The target was a DUF6950 domain-containing protein from Paracoccus, possibly a single domain of it: MADRLGAFVEATASRPWDWATDNCTFWVADWALMRWGADFAARYRDRCRSEADAAALTAGGLVALVEPEIALPRKDAPAEGDIGVIEFRGRQVSAIWSGSHWLIRTPRGVAMVRARAIAIWGD

The starting nanobody, numbered sequentially along the chain: QVQLQESGGGSVQAGGSLTLSCAASGYTLKNALVGWFRQAPGKENEGVAAIIMRIGAATYADSVKGRFTISRDNAKDTVYLRMNSLKPEDTAIYYCASNGPDSTRPYSYDYWGQGTQVTVSS

Predicted starting complex, target first:
């Protein structure tokens, strides 16, 4: 629902970046928690405090890390509010589909990007 | 063992206000999604509002948007539902529920309170 995604972005976009609490993957996991009541990052939230921790957790690939924790169906095309992993600047990044662009959380806020989706989940 | 307990229900005339509380014990709600649900006689349970305890982000059903406000106090493991401009249609048993931080199943609220009655008379 557009109102729910818009409200979520408004509530979270100005929060300070923090590798332990407010990073690109945990931001998307907070959305999944809000939208579907399921926190695919639950077992990782206490294991990440720095960029180095994030690199270690994702060493085998971000999709490989998060897909076993996501009970939502994999999809070929996103609908508004679906989540995914995209390829951005040579990295895998968690993202939310706005209906027209992928939304990603960065140190400077939320960015809208066009990028190739590696995996998409929703219902 | 997680226990959720609602309080603050009662009877009020249309246009009035009530504030419900949901206190957790036996578990911290730090990373939880906590929601308020209601069930009117002869109707299905419906979601009213929900909040992510860690960040305070909230969502509302269209029927209550602008009238109800959900908030939290992480230090007390408590969630509040402030209900303004109450209508007879808001009459229901109100429940708080939480998914728990380890739940990965969609739409899975594993912990429920016992409910508190709200009655709005015309």

All structures and binding effects described here were predicted by computation, and none was measured in a laboratory.

The first step swapped R54W and T59Q in the binder's CDR2 and came out far behind in the prediction. R54 had made a salt bridge with target D30 and a hydrogen bond to the T21 backbone, despite nearby R15 and R45, while T59 had rested on target M34. The variant could not be placed reliably, perhaps because tryptophan cannot supply that salt bridge.

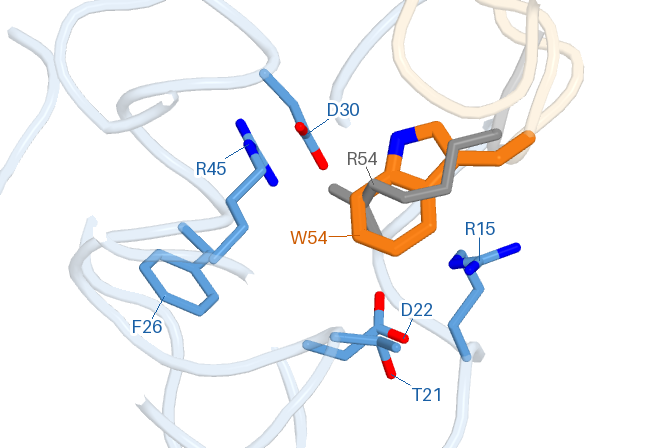
R54W near target T21, D30 and R45, with the old side chain gray, the new one orange and target residues blue. These views use one predicted model apiece and draw its polar contacts as dashes; the text counts only contacts that most of the models share.

I55D in CDR2 with T104M in CDR3 was expected to hurt greatly, and the binding geometry became uncertain. I55 had packed against target R15 and D30, whereas T104 had only grazed the surface. Aspartate might be repelled by D30, though neither swap was tested alone.

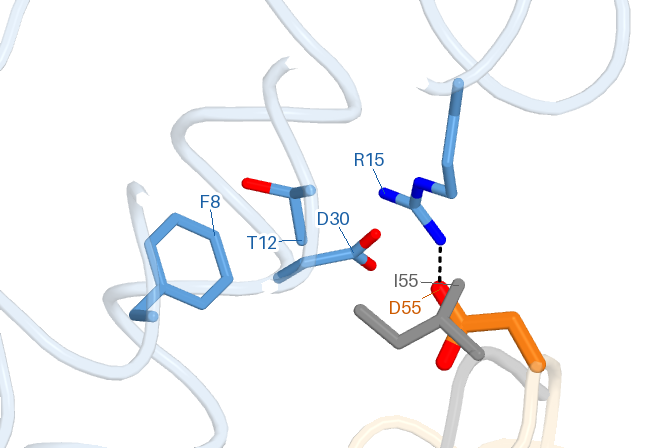
I55D beside target R15 and D30.

T59Q on its own came out ahead in the prediction and became the template. Glutamine kept the contact with target M34 and also reached R4, packing against it and hydrogen-bonding to its side chain and backbone. The longer polar side chain apparently spanned a gap that threonine could not. Binder I55 also gained a backbone hydrogen bond to target R15. This made R54W the likely culprit in the first step.

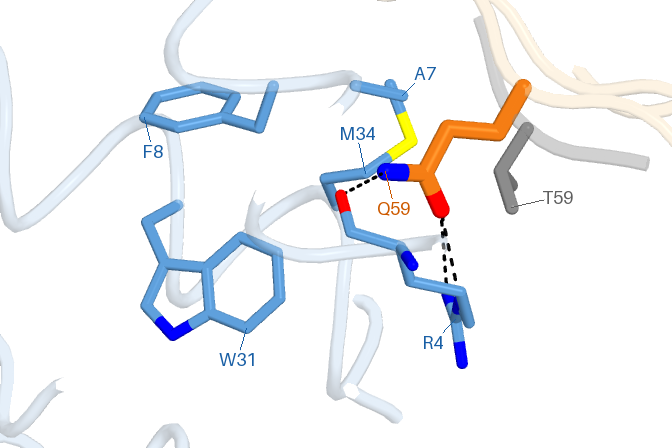
T59Q with target R4 and M34.

The single swap I55F put the design far behind in the prediction, with no dependable placement on the target. Phenylalanine is hydrophobic too, so its size or shape probably did not suit the spot against target R15 and D30.

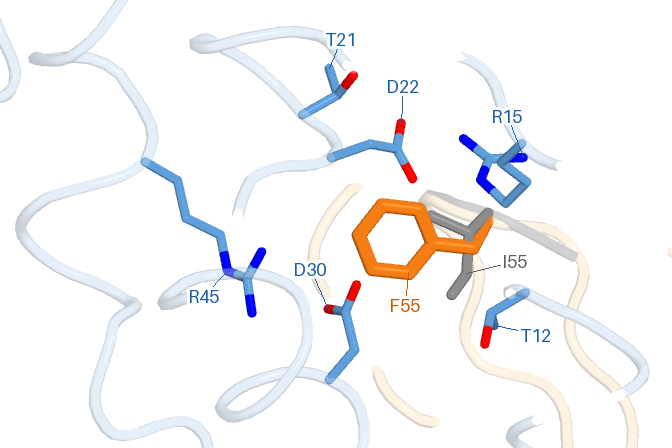
I55F, laid onto the template's pose, near target R15 and D30.

Combining I52F and R54I in CDR2 with P101L in CDR3 was expected to hurt badly and left the pose unresolved. I52 had nestled against target D30, L33 and M34, and P101 had just brushed A42. Crowding at position 52 or loss of R54's salt bridge could each have been responsible.

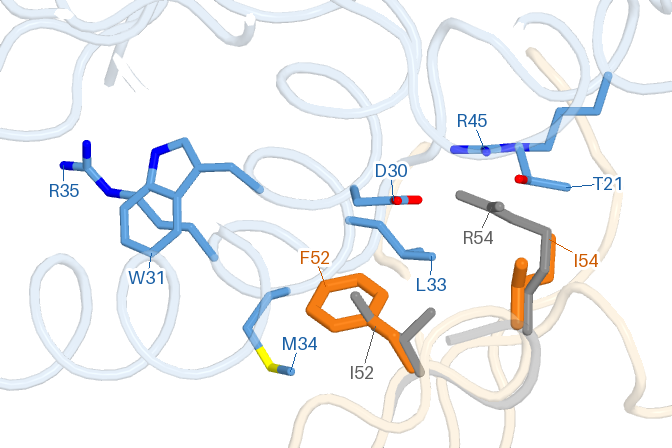
R54I and I52F, laid onto the template's pose, near target D30, L33 and M34.

G100S in CDR3 made essentially no difference to the prediction and was not kept. Neither residue touched the target consistently. Binder framework residue D62 no longer sat near the like-charged target D3, without evident benefit.

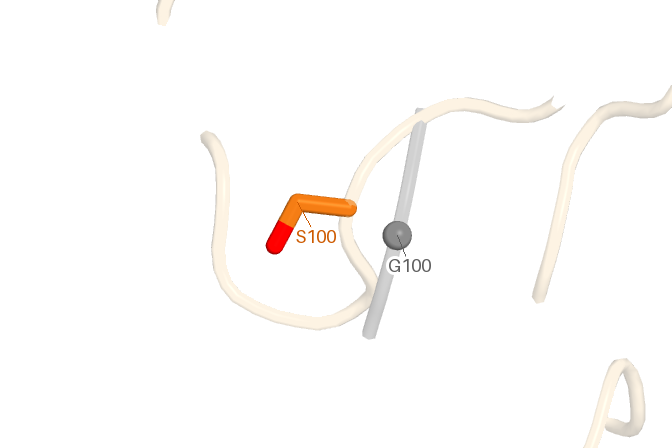
G100S, with no target residue close enough to draw.

With R105Y and S108V in CDR3, the design fell far behind in the prediction. Both original residues had only skimmed the target around W36 and G37. Y105 still grazed W36, V108 made no lasting contact, and binder P106 lost its packing on target A71 and L72, suggesting that the loop had shifted.

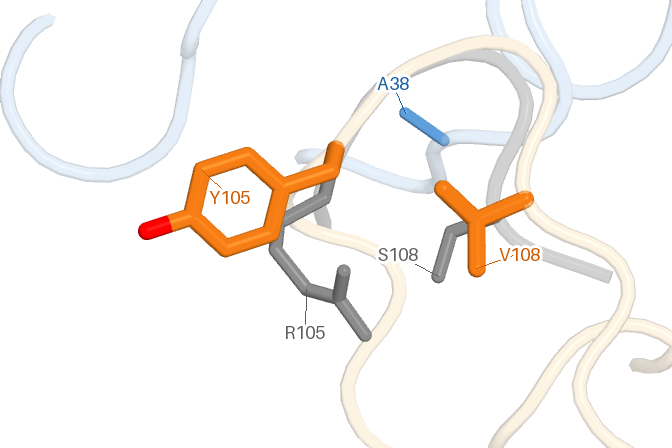
R105Y and S108V near target A38.

V34I in CDR1 came out about level in the prediction, so the template stayed. Neither side chain engaged the target, although binder P106 gained packing on target W36 and binder Y107 a hydrogen bond to it.

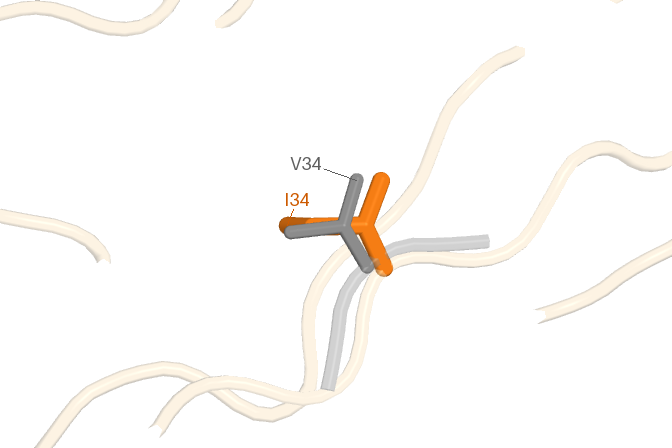
V34I, with no target residue close enough to draw.

N31Y in CDR1, with P106Y and Y107D in CDR3, was expected to hurt severely. Y31 turned a glancing contact into packing on target R45 and D46, with a hydrogen bond to D46. Y106 added packing on W36 and hydrogen bonds to the A71 and L72 backbone. D107, however, kept only the backbone hydrogen bond with W36, giving up tyrosine's packing there and its hydrogen bond to target D123. Losing the ring and placing an acid near D123 may have outweighed the gains.

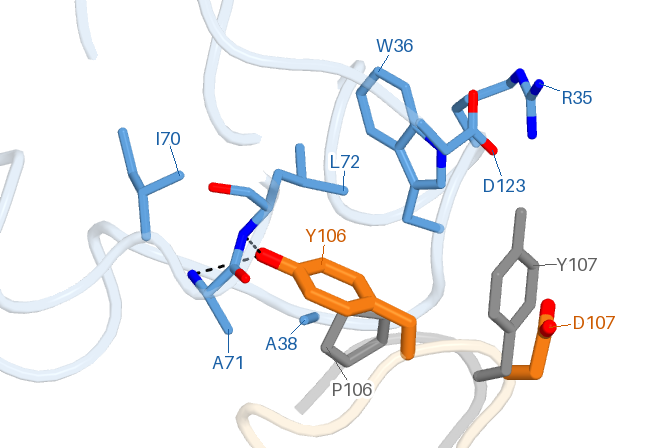
P106Y and Y107D among target W36, A71, L72 and D123.

The prediction placed A57G in CDR2 with Y107R far behind the template. A57 had lightly touched target A11, T12 and M34, and glycine brushed only M34. R107 kept the backbone bond and formed a salt bridge with target D123, but no longer packed on W36. Charge pairing seemed a poor substitute for the ring, though glycine may also have loosened CDR2.

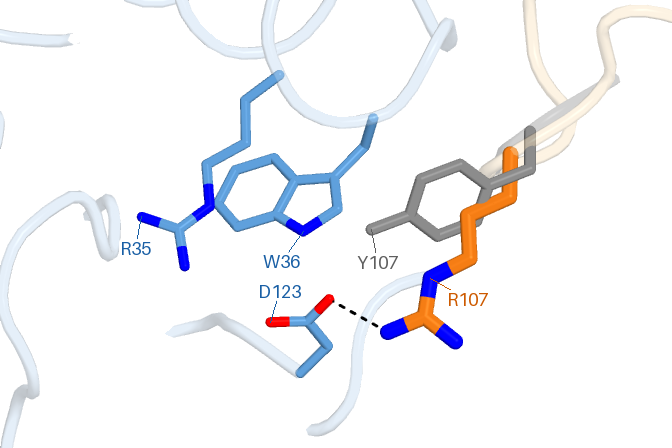
Y107R with target W36 and D123.

I52L, Q59T and the CDR3 swap S103R together came out far behind in the prediction. L52 retained isoleucine's contacts and added target F8, and R103 packed on A42 where serine had only skirted G37 to D39. T59 kept M34 but lost R4. Undoing the earlier gain probably contributed, leaving the other swaps hard to judge.

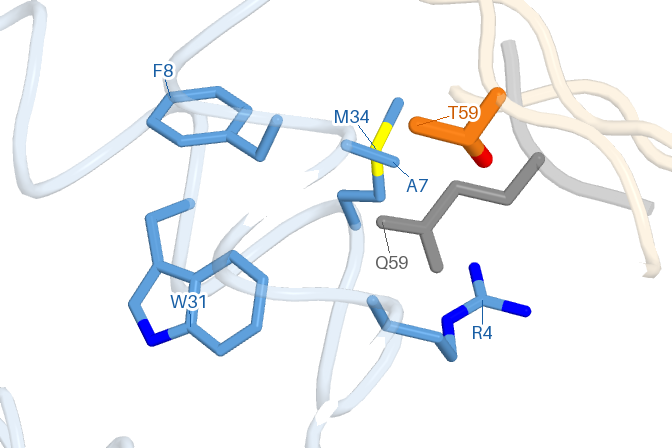
Q59T near target R4 and M34.

Together, V34I, G100S and T104I were expected to help, and all three entered the template. Binder I34 and S100 still made no regular target contact, but I104 packed on target E69 and A71, which threonine had merely grazed. Binder P106 traded target A71 for W36, and Y107 gained a hydrogen bond to W36. As V34I and G100S had each been neutral, the larger nonpolar surface at 104 was the likeliest cause, although a joint effect remained possible.

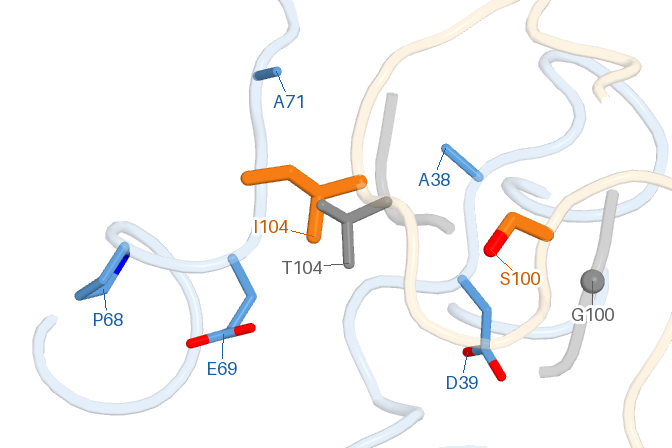
T104I and G100S, with target residues including E69 and A71.

S103P alone was expected to hurt a great deal. Like serine, proline made only faint contact around target A38 and D39, but neighboring I104 lost its packing on E69 and A71. Proline's constrained backbone may have reshaped CDR3. New packing by binder R54 on target R45 and binder N99 on G37 did not compensate.

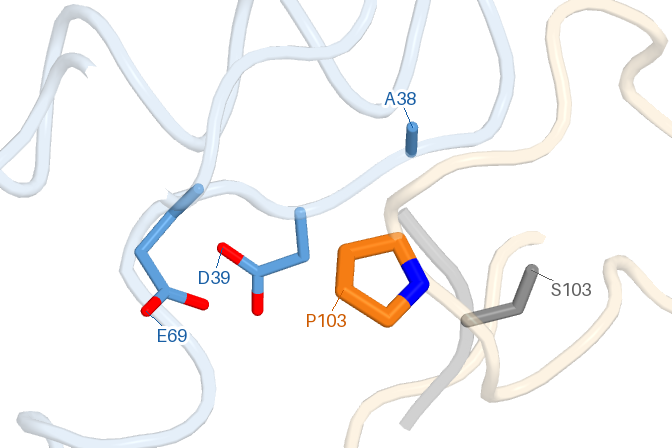
S103P near target A38, D39 and E69.

L33P in CDR1 left the design far behind in the prediction and without a trustworthy pose. The binder's leucine had packed on the target's own L33 and M34. Proline probably lacked the reach for this hydrophobic patch, and may have distorted the backbone too.

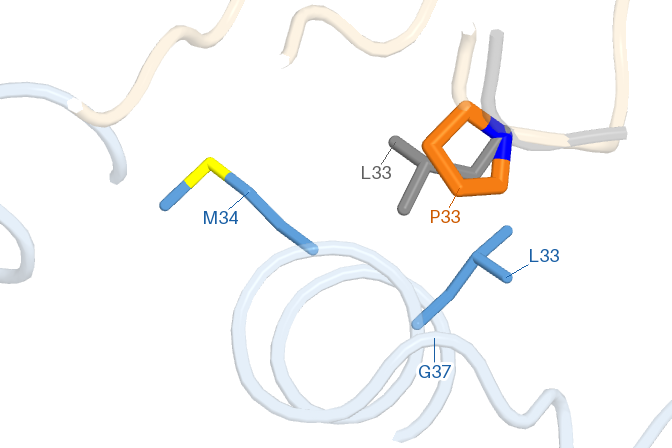
Binder L33P opposite target L33 and M34.

A large setback was predicted for I55V, A57T and A58G, all in CDR2. The shorter V55 held target R15 but lost D30, T57 remained marginal near A11 and M34, and G58 lost alanine's faint touch on M34. Thinner packing was a plausible cause, though no single swap could be blamed.

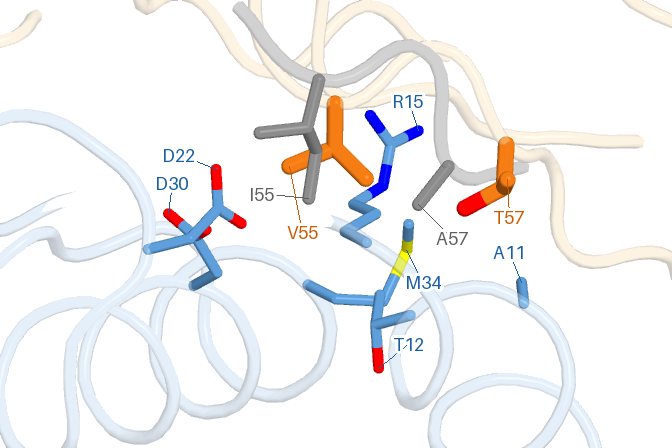
I55V and A57T near target R15, D30 and M34.

L29F in CDR1 with D102S in CDR3 came out ahead in the prediction, and both swaps joined the template. Neither position contacted the target steadily before or after, although binder N31 now packed on target R45. Changed loop shape or the removed negative charge might have mattered, but the contacts did not settle it.

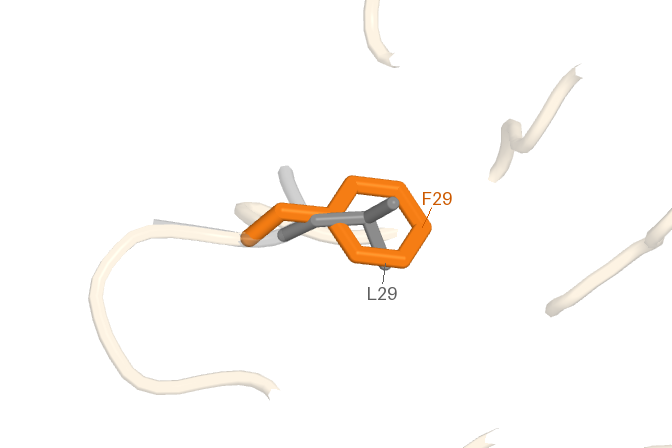
L29F, with no target residue close enough to draw.

Q59T, I104T and Y107R in combination were expected to hurt heavily. T59 lost target R4, T104 no longer packed on E69 and A71, and R107 retained only the backbone bond with W36, this time without a salt bridge to D123. Binder N31 also lost target R45. The cost could not be divided among the swaps.

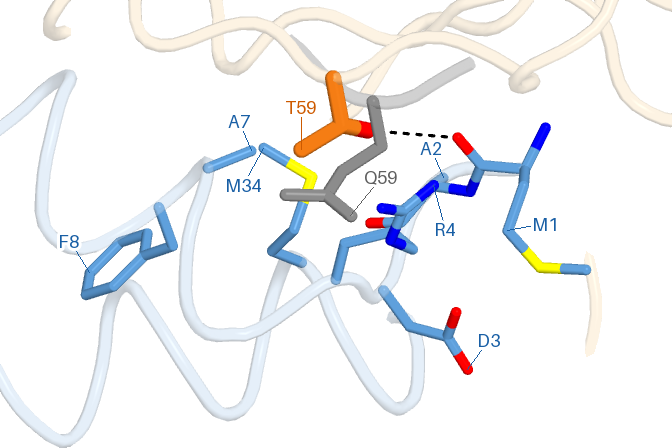
Q59T with target R4, F8 and M34.

The best design carried L29F, V34I, T59Q, G100S, D102S and T104I. It came out far ahead of the start in the prediction, with a confidently modelled interface: QVQLQESGGGSVQAGGSLTLSCAASGYTFKNALIGWFRQAPGKENEGVAAIIMRIGAAQYADSVKGRFTISRDNAKDTVYLRMNSLKPEDTAIYYCASNSPSSIRPYSYDYWGQGTQVTVSS

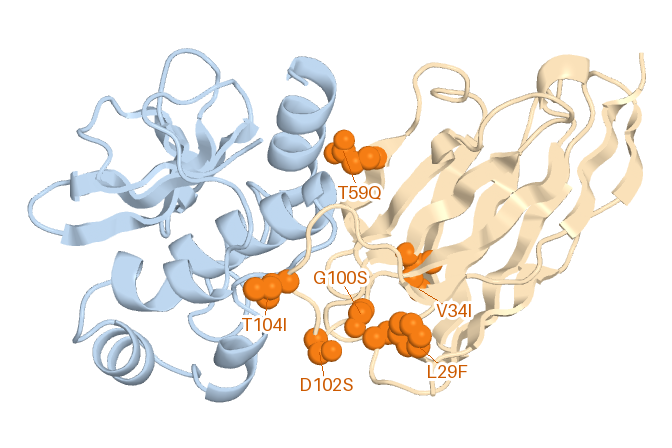
The final complex, target pale blue and binder pale orange, with side chains that differ from the start as orange spheres.

Against the target's helical patch of D30, L33 and M34, the predictions favored aliphatic side chains: binder L33 and I52, with I55 lying against R15 and D30. They favored arginine at binder position 54, pairing with D30 and bonding to the T21 backbone, and glutamine at 59, long and polar enough to reach target R4. Alongside, binder K30 paired with target D46 and N31 packed on R45.

In CDR3, the predictions favored nonpolar packing by I104 on target E69 and A71 and by P106 on W36, A71 and L72. Tyrosine at 107 offered both a ring against W36 and a hydrogen bond to D123, while N99 bonded to the target's G37 backbone.

The clearest things to avoid were phenylalanine at binder position 55, proline at 33 or 103, and a return to threonine at 59. Replacing R54 with a hydrophobic residue or Y107 with a charged one was also disfavored, though only tried alongside other swaps. Added contacts did not ensure a better prediction when these existing ones were given up.